Designing a minibinder against molybdopterin-guanine dinucleotide biosynthesis protein B

The target was molybdopterin-guanine dinucleotide biosynthesis protein B from Pseudomonadota.

Target sequence: MKVIGIVGWKNSGKTTLASALIRELSGRGLTVNAIKHAHHRVDVDQPGTDSYRHREAGAQEVILAGGQRFAIMHELRGAKEPTLDALLARLGPCDWVVVEG

Starting binder: RKFALSLFKKPKKHDDDDDDDKDKVYVFVRNAPSREEVKKFLKIIEYALKQLGGKFKIVKVEEDEEIIIIIVKKIKENQ

Predicted structure:
């Protein structure tokens, strides 16, 4: 597993470059995973949905699974953000990981 | 350790470099130990940049022990 870190200011083109690299690597038949480090609060579930209610009720991790994709949400509840290595360990096997900061 | 910290913190430059930093993207590659792997990755980056319409170019490549640093800059219009 090789790790590509992409760092730059907002509007530097980092997301454009990250997306282009993912596309090129995947197009060459390589398995590519990605990590996006968000600097602000991120809500990935909608209020009123079953998974949101489970998370609000105290579930530490909730899986929302469908026929096309699934997501795992881990609620930190004030705990320290995971390290890069901790996030890498949660990903499945792959040839490359693209990390956008 | 160092690589992880770099991904979450932007490199600081002297004041005379600050304007250029806003147009720069730093690409760090970890676990690329061979020169052959470095050459392959550089070709992949170059191809990806061409697919973006030539709006970006590699301005520097630095090698440090286990990390390769590729500095890419957004191209401003020239005539």
């Amino acid at each position: 597993m090789k790790v590509i870190g992409i760092v730059g200011w907002k509007n530097s083109g980092k997301t454009t470059l990250a997306s282009a690299l993912i596309r090129e690597l995947s197009g060459r038949g390589l398995t590519v995973n990605a990590i996006k480090h968000a600097h602000h609060r991120v809500d990935v579930d909608q209020p009123g949905t079953d998974s949101y209610r489970h998370r609000e009720a105290g579930a530490q991790e909730v899986i929302l699974a469908g026929g096309q994709r699934f997501a795992i949400m881990h609620e930190l509840r004030g705990a320290k953000e995971p390290t890069l290595d901790a996030l890498l360990a949660r990903l499945g096997p792959c040839d490359w990981v693209v990390v956008e900061g | 350790r160092k690589f992880a910290l770099s991904l979450f913190k932007k490199p600081k430059k002297h004041d005379d470099d600050d304007d250029d930093d806003k147009d720069k993207v730093y690409v760090f590659v970890r676990n690329a130990p061979s020169r052959e792997e470095v050459k392959k990755f550089l070709k992949i980056i170059e191809y990806a940049l061409k697919q973006l319409g030539g709006k970006f170019k590699i301005v520097k490549v630095e090698e440090d022990e286990e990390i390769i640093i590729i500095i890419v800059k957004k191209i401003k219009e020239n005539q």

All structures and binding effects here are model predictions, and experiments might show otherwise.

Round 1 tested F3K+D21N. Phe3, in the binder's first helix, rested against target Val3 and Leu84, while loop residue Asp21 grazed target Trp9. The modelled interaction hardly changed, and the starting design was retained. Asn21 still grazed Trp9, and Lys3 found no lasting partner. Binder Phe8 picked up target Val99, perhaps offsetting the lost ring.

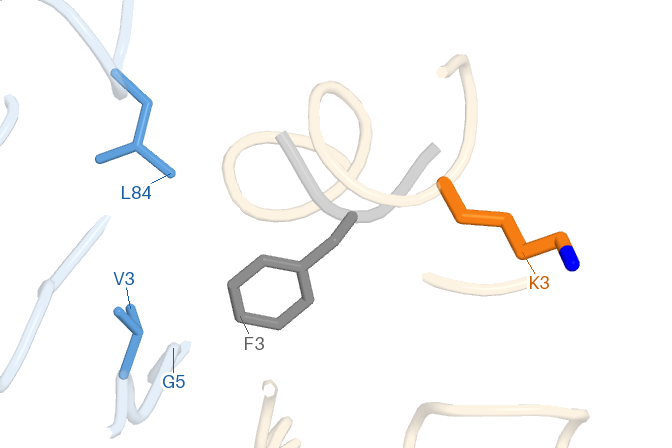
F3K near target Val3, Gly5 and Leu84, with the old side chain gray, the new one orange and target residues blue. Dashes in these pictures mark polar contacts in a single prediction; the text follows the consensus of the predictions, so the two can differ.

In round 2, K22T+I45K changed a loop lysine that lay against target Trp9 and a second-helix isoleucine at the edge of target Leu21. The modelled interaction weakened, and the pair was dropped. Thr22 still met Trp9 and Lys45 still brushed Leu21, so these contacts explained little. A charge beside a leucine may have been unfavorable.

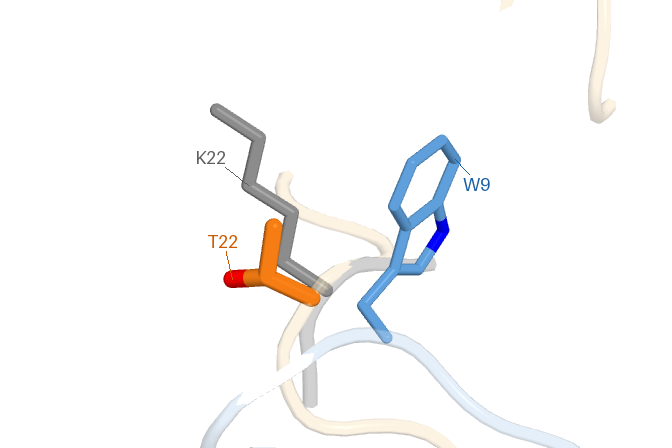
K22T beside target Trp9.

Round 3 made V25I+V29L in the binder's first strand, where Val25 touched target Ser12, Lys14 and Leu17, and Val29 touched target Trp96. The modelled interaction grew stronger, making this the best design so far. Ile25 kept the valine's partners and added Gly13, while Leu29 stayed on Trp96. Each edit added a carbon without adding polarity, which probably filled space better, although neither could be credited alone.

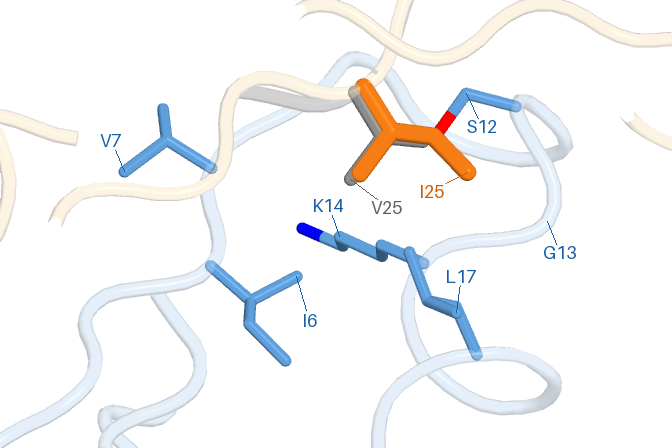
V25I among target Ser12, Gly13, Lys14 and Leu17.

The same strand received Y26A+F28P in round 4. Tyr26 and Phe28 formed backbone hydrogen bonds with target Val7 and Gly5, respectively, and the Phe28 ring lay over both. The modelled interaction became far weaker, and the edits were discarded. The variant could not be placed on the target with confidence. Proline lacks an amide hydrogen and fits poorly within a sheet, so it probably disrupted the pairing of binder and target strands.

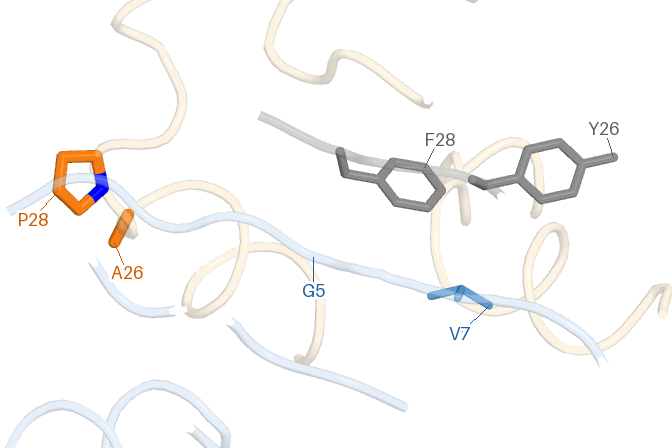
Y26A+F28P overlaid on the earlier design's pose, near target Gly5 and Val7.

Round 5 combined Y26W+L52K. Tyr26 was paired with target Val7, and Leu52, in the second helix, sat on target Thr16 and Ala20. The result was a weaker modelled interaction, so neither edit was kept. Trp26 preserved the backbone bond and added packing on Val7. Lys52 left its helical patch to hydrogen-bond with the backbone of target Asn11, and the salt bridge from binder Glu37 to target Lys2 disappeared. Trading nonpolar packing for an exposed polar bond may have been costly.

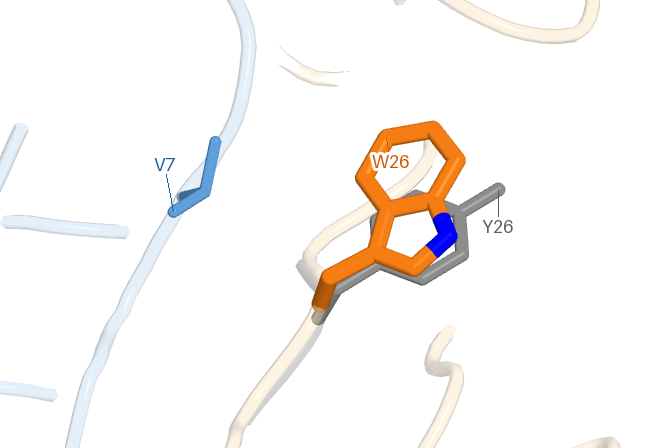
Y26W beside target Val7.

In round 6, V27L+L52F enlarged a first-strand valine that skimmed target Ile4, Gly5 and Leu17, along with the leucine on Thr16 and Ala20. Again the modelled interaction weakened, and the edits were set aside. Leu27 packed against target Ile4, Ile6 and Leu17, but Phe52 held only Thr16. Binder Val72 lost target Leu17, and binder Lys74 lost its bond to target Asn11. The added bulk may have displaced neighbors despite making new contacts.

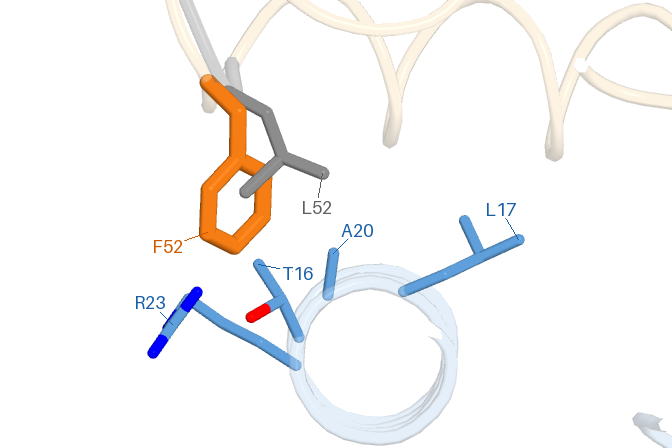
L52F near target Thr16, Leu17, Ala20 and Arg23.

Round 7 introduced R30H+L52I. First-strand Arg30 packed on target Val3, bonded to its backbone and formed a salt bridge with target Asp85; Leu52 covered Thr16 and Ala20. The modelled interaction stayed about level, and the best design so far stood. His30 kept only the backbone bond, and Ile52 touched only Thr16. Neither the salt bridge nor this contact with Ala20 appeared essential, though new first-helix contacts may have compensated.

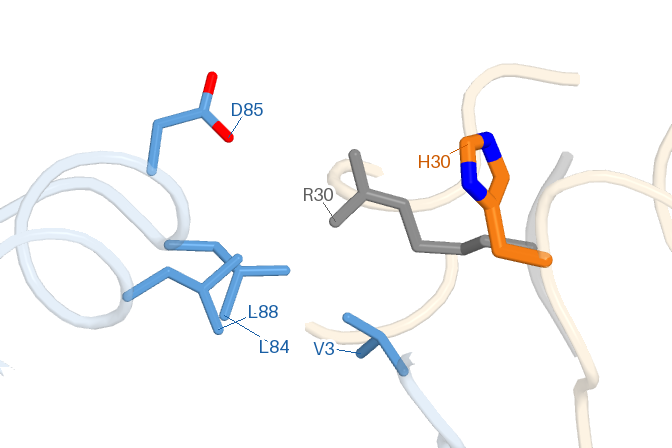
R30H near target Val3, Leu84, Asp85 and Leu88.

Round 8 tried I25V+F56R. Ile25 lay against target Ser12, Gly13, Lys14 and Leu17, and Phe56, in the second strand, covered target Gly13. With little change in the modelled interaction, the pair was not adopted. Val25 lost Leu17, while Arg56 hydrogen-bonded to the backbone of Ser12. The target loop apparently accepted a polar partner in place of a ring, and fresh contacts with target Val7, Trp9 and His37 may have helped.

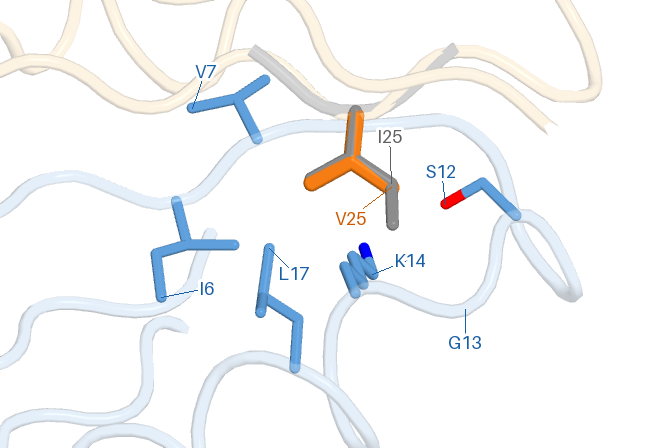
I25V among target Ser12, Gly13, Lys14 and Leu17.

In round 9, L49F+F56S altered a second-helix leucine that just reached target Leu17 and the ring on target Gly13. The modelled interaction was much weaker, and the variant was abandoned. Phe49 packed on Leu17, but Ser56 had no stable contact, and binder Ile25, Ile44 and Leu52 lost target Lys14, Leu25 and Ala20, respectively. Phe49 may have wedged the helices apart, or serine may have been too short to reach the loop as phenylalanine and arginine had.

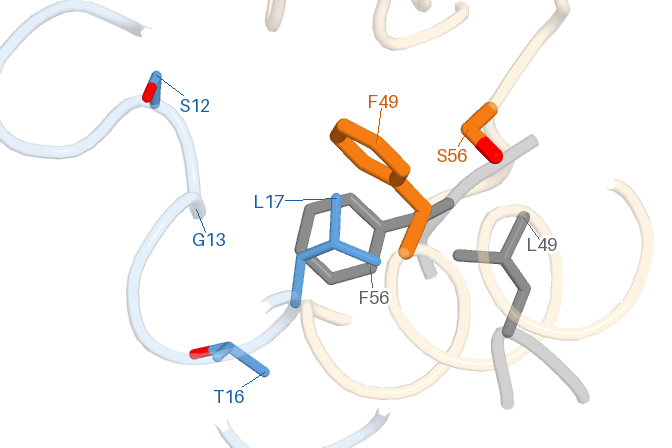
L49F+F56S near target Ser12, Gly13, Thr16 and Leu17.

Round 10 paired L49V+K76P. Leu49 lightly touched target Leu17, and Lys76, in a loop near the binder's end, had no regular partner. The modelled interaction was essentially unchanged, and the edits were left behind. Val49 still skirted Leu17, and Pro76 stayed clear of the target. A smaller nonpolar residue thus seemed acceptable at position 49, as did proline away from the paired strand.

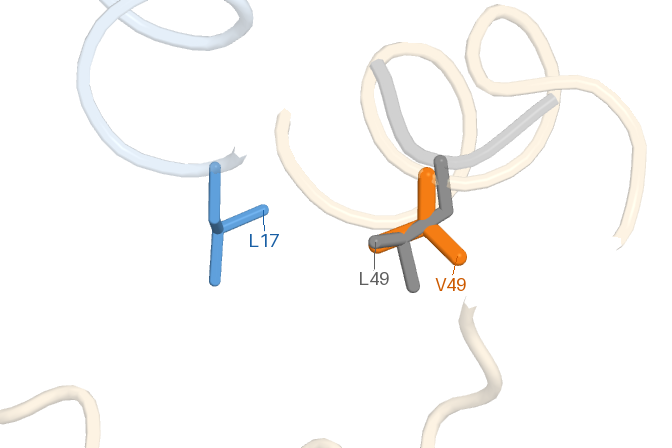
L49V beside target Leu17.

Round 11 trimmed the first helix with F3L+L7A. In the best design so far, Phe3 touched target His37, Leu84 and Leu87, and Leu7 also met Leu84. The modelled interaction held steady, and the pair was not kept. Both replacements lost persistent contact with the target, suggesting that this helix's packing contributed little.

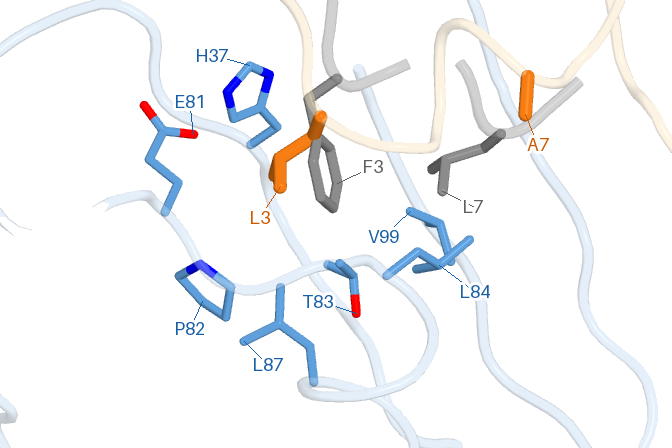
F3L+L7A near target His37, Leu84, Leu87 and Val99.

In round 12, Y26T+Y47I replaced the tyrosine bonded to target Val7 and a second-helix tyrosine resting on target Glu24. No clear change in the modelled interaction followed, so the best design so far remained. Thr26 kept the backbone bond, and Ile47 still lay on Glu24. Threonine suits strands, and position 26 seemed to need its backbone more than its ring.

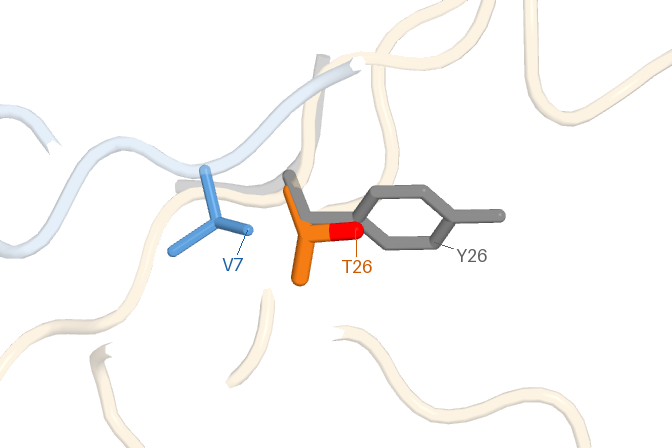
Y26T beside target Val7.

Round 13 made A4I+K24L. First-helix Ala4 had no consistent target contact, and first-strand Lys24 only brushed target Val7, Gly8, Trp9 and Ser12. The modelled interaction came out about the same, and neither edit was carried forward. The new residues were no more engaged than the old, so the extra hydrophobic surface probably had nothing to bury itself against.

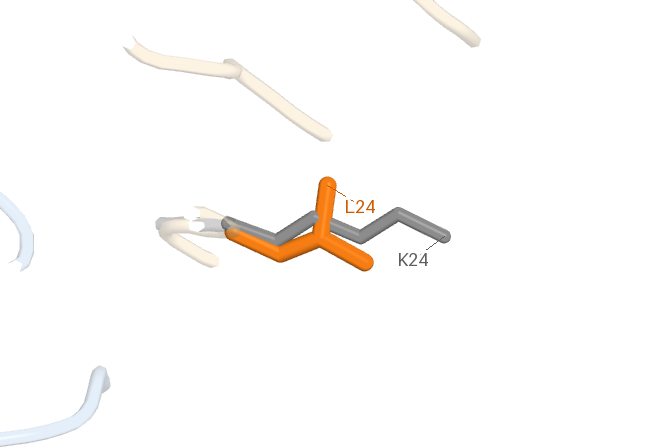
K24L, with no target residue near enough to be drawn.

Round 14 tested F3L+F28I, removing the rings that touched target His37, Leu84 and Leu87, and target Gly5 and Val7, respectively. This left the modelled interaction roughly where it was, and the edits were not retained. Leu3 disengaged. Ile28 lost Val7 but kept its packing and backbone bond with Gly5, although binder Arg30 lost its bond to target Val3. A strand-favoring residue apparently sufficed at position 28.

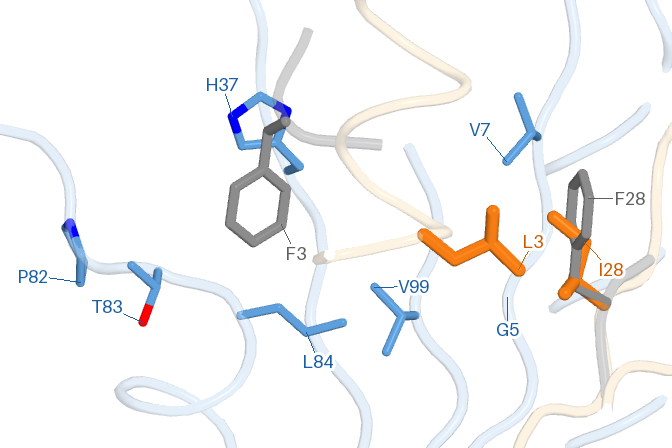
F3L+F28I near target Gly5, Val7, His37 and Leu84.

In round 15, D23N+I25D changed a loop aspartate that grazed target Ser12 and the isoleucine spanning Ser12, Gly13, Lys14 and Leu17. The modelled interaction got weaker, and the pair was rejected. Asn23 behaved much as before. Asp25 hydrogen-bonded to Ser12 and still touched Lys14, but lost Gly13 and Leu17. The new bond probably could not repay the cost of stripping water from a charged group.

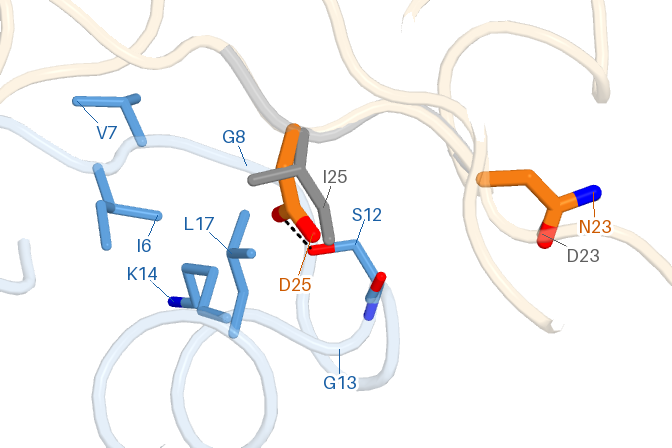
D23N+I25D near target Ser12, Gly13, Lys14 and Leu17.

Round 16 placed I44D+A48W in the second helix, where Ile44 packed on target Leu25 and Arg28, and Ala48 on target Ala20. The modelled interaction weakened sharply, and both edits were dropped. Asp44 formed a salt bridge with Arg28 but left Leu25. Trp48 spread over target Ala20, Leu21 and Glu24, while binder Tyr47 lost Glu24. Closely packed helices often need small residues where they meet, so crowding, lost hydrophobic packing or both could have been responsible.

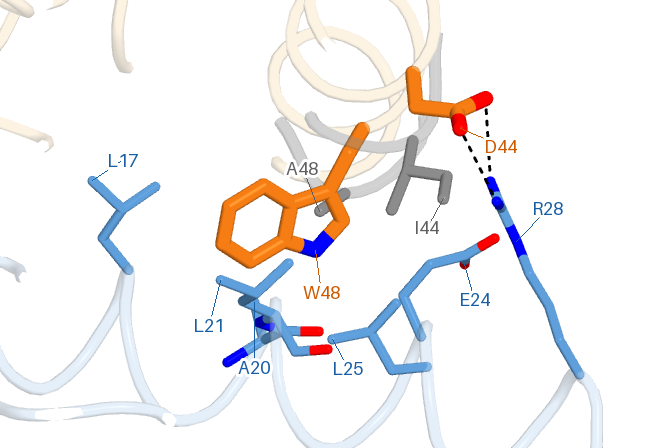
I44D+A48W near target Ala20, Leu21, Glu24, Leu25 and Arg28.

Round 17 applied I25F+F28L to the strand residues that contacted target Ser12, Gly13, Lys14 and Leu17, and target Gly5 and Val7, respectively. A weaker modelled interaction resulted, leaving the best design so far in place. Phe25 gained target Ile6 but lost Lys14, and binder Lys74 lost its bond to target Asn11. Leu28 kept the same contacts as the tolerated Ile28, which pointed tentatively to a ring being too bulky at position 25.

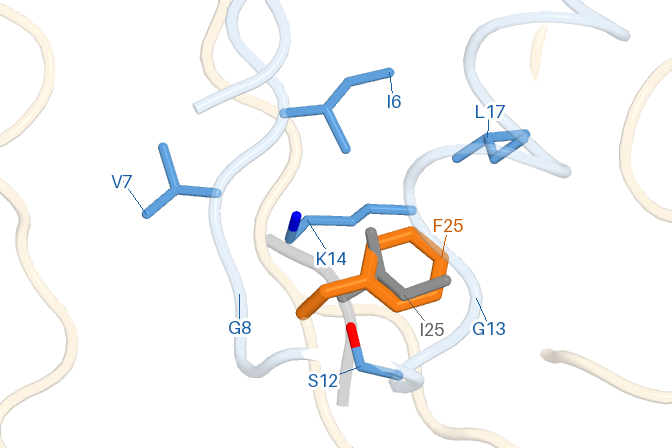
I25F among target Ile6, Ser12, Gly13, Lys14 and Leu17.

In round 18, R1S+A32V changed the binder's first residue and a loop alanine just beyond the first strand, neither of which had a steady target partner. The modelled interaction strengthened, and this became the best design so far. Ser1 remained free, but Val32 packed on target Lys2 and Trp96, the latter no longer touched by binder Leu29. Binder Pro33 also gained Lys2, and binder Phe41 and Ile45 gained target Leu21. Valine plausibly extended the nonpolar interface, though its effect was not tested alone.

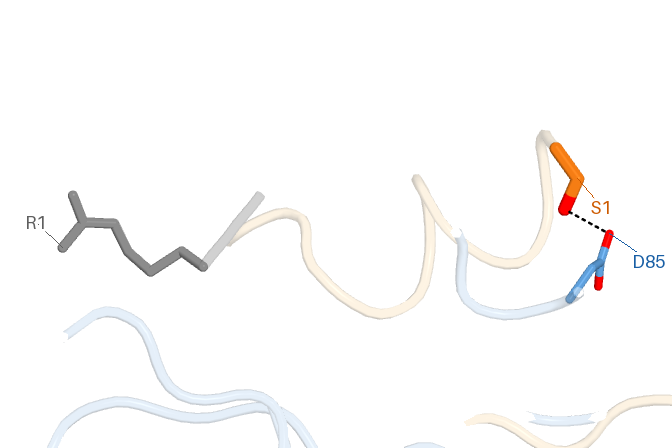
R1S near target Asp85, with the earlier binder overlaid on the new pose.

The best design overall carried R1S+V25I+V29L+A32V. Its modelled interaction was far stronger than that of the starting binder, and its interface was predicted with confidence.

Final binder: SKFALSLFKKPKKHDDDDDDDKDKIYVFLRNVPSREEVKKFLKIIEYALKQLGGKFKIVKVEEDEEIIIIIVKKIKENQ

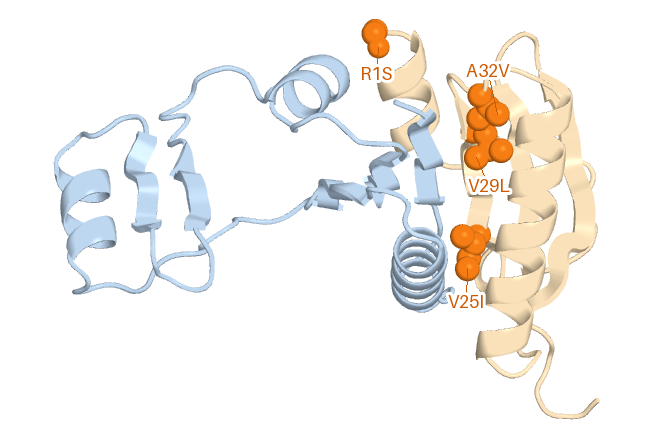
The whole final complex, with the target pale blue, the binder pale orange and side chains that differ from the start as orange spheres.

The predictions favored a binder strand that paired with target Val3, Gly5 and Val7 through the backbones of positions 30, 28 and 26. Side chains there could vary, but the variant with proline at 28 lost its pose. Medium-sized aliphatic residues were preferred nearby: isoleucine or valine at 25 against the target's Ser12 loop and Leu17, leucine at 29 on Ile4, and valine at 32 on Lys2 and Trp96.

The binder's second helix supplied the other main surface, with Phe41 on target Ile4, Leu21 and Trp96, nonpolar Ile44 on Leu25 and Arg28, small Ala48 on Ala20, and leucine or isoleucine at 52 on Thr16. Position 56 appeared to need a side chain long enough to reach the target loop, whereas the first helix tolerated substantial change. Because edits came in pairs, the cautions were inferences: the predictions disfavored charges at 25, 44, 45 and 52, and aromatic bulk at 25, 48, 49 and 52, even where these brought a new contact.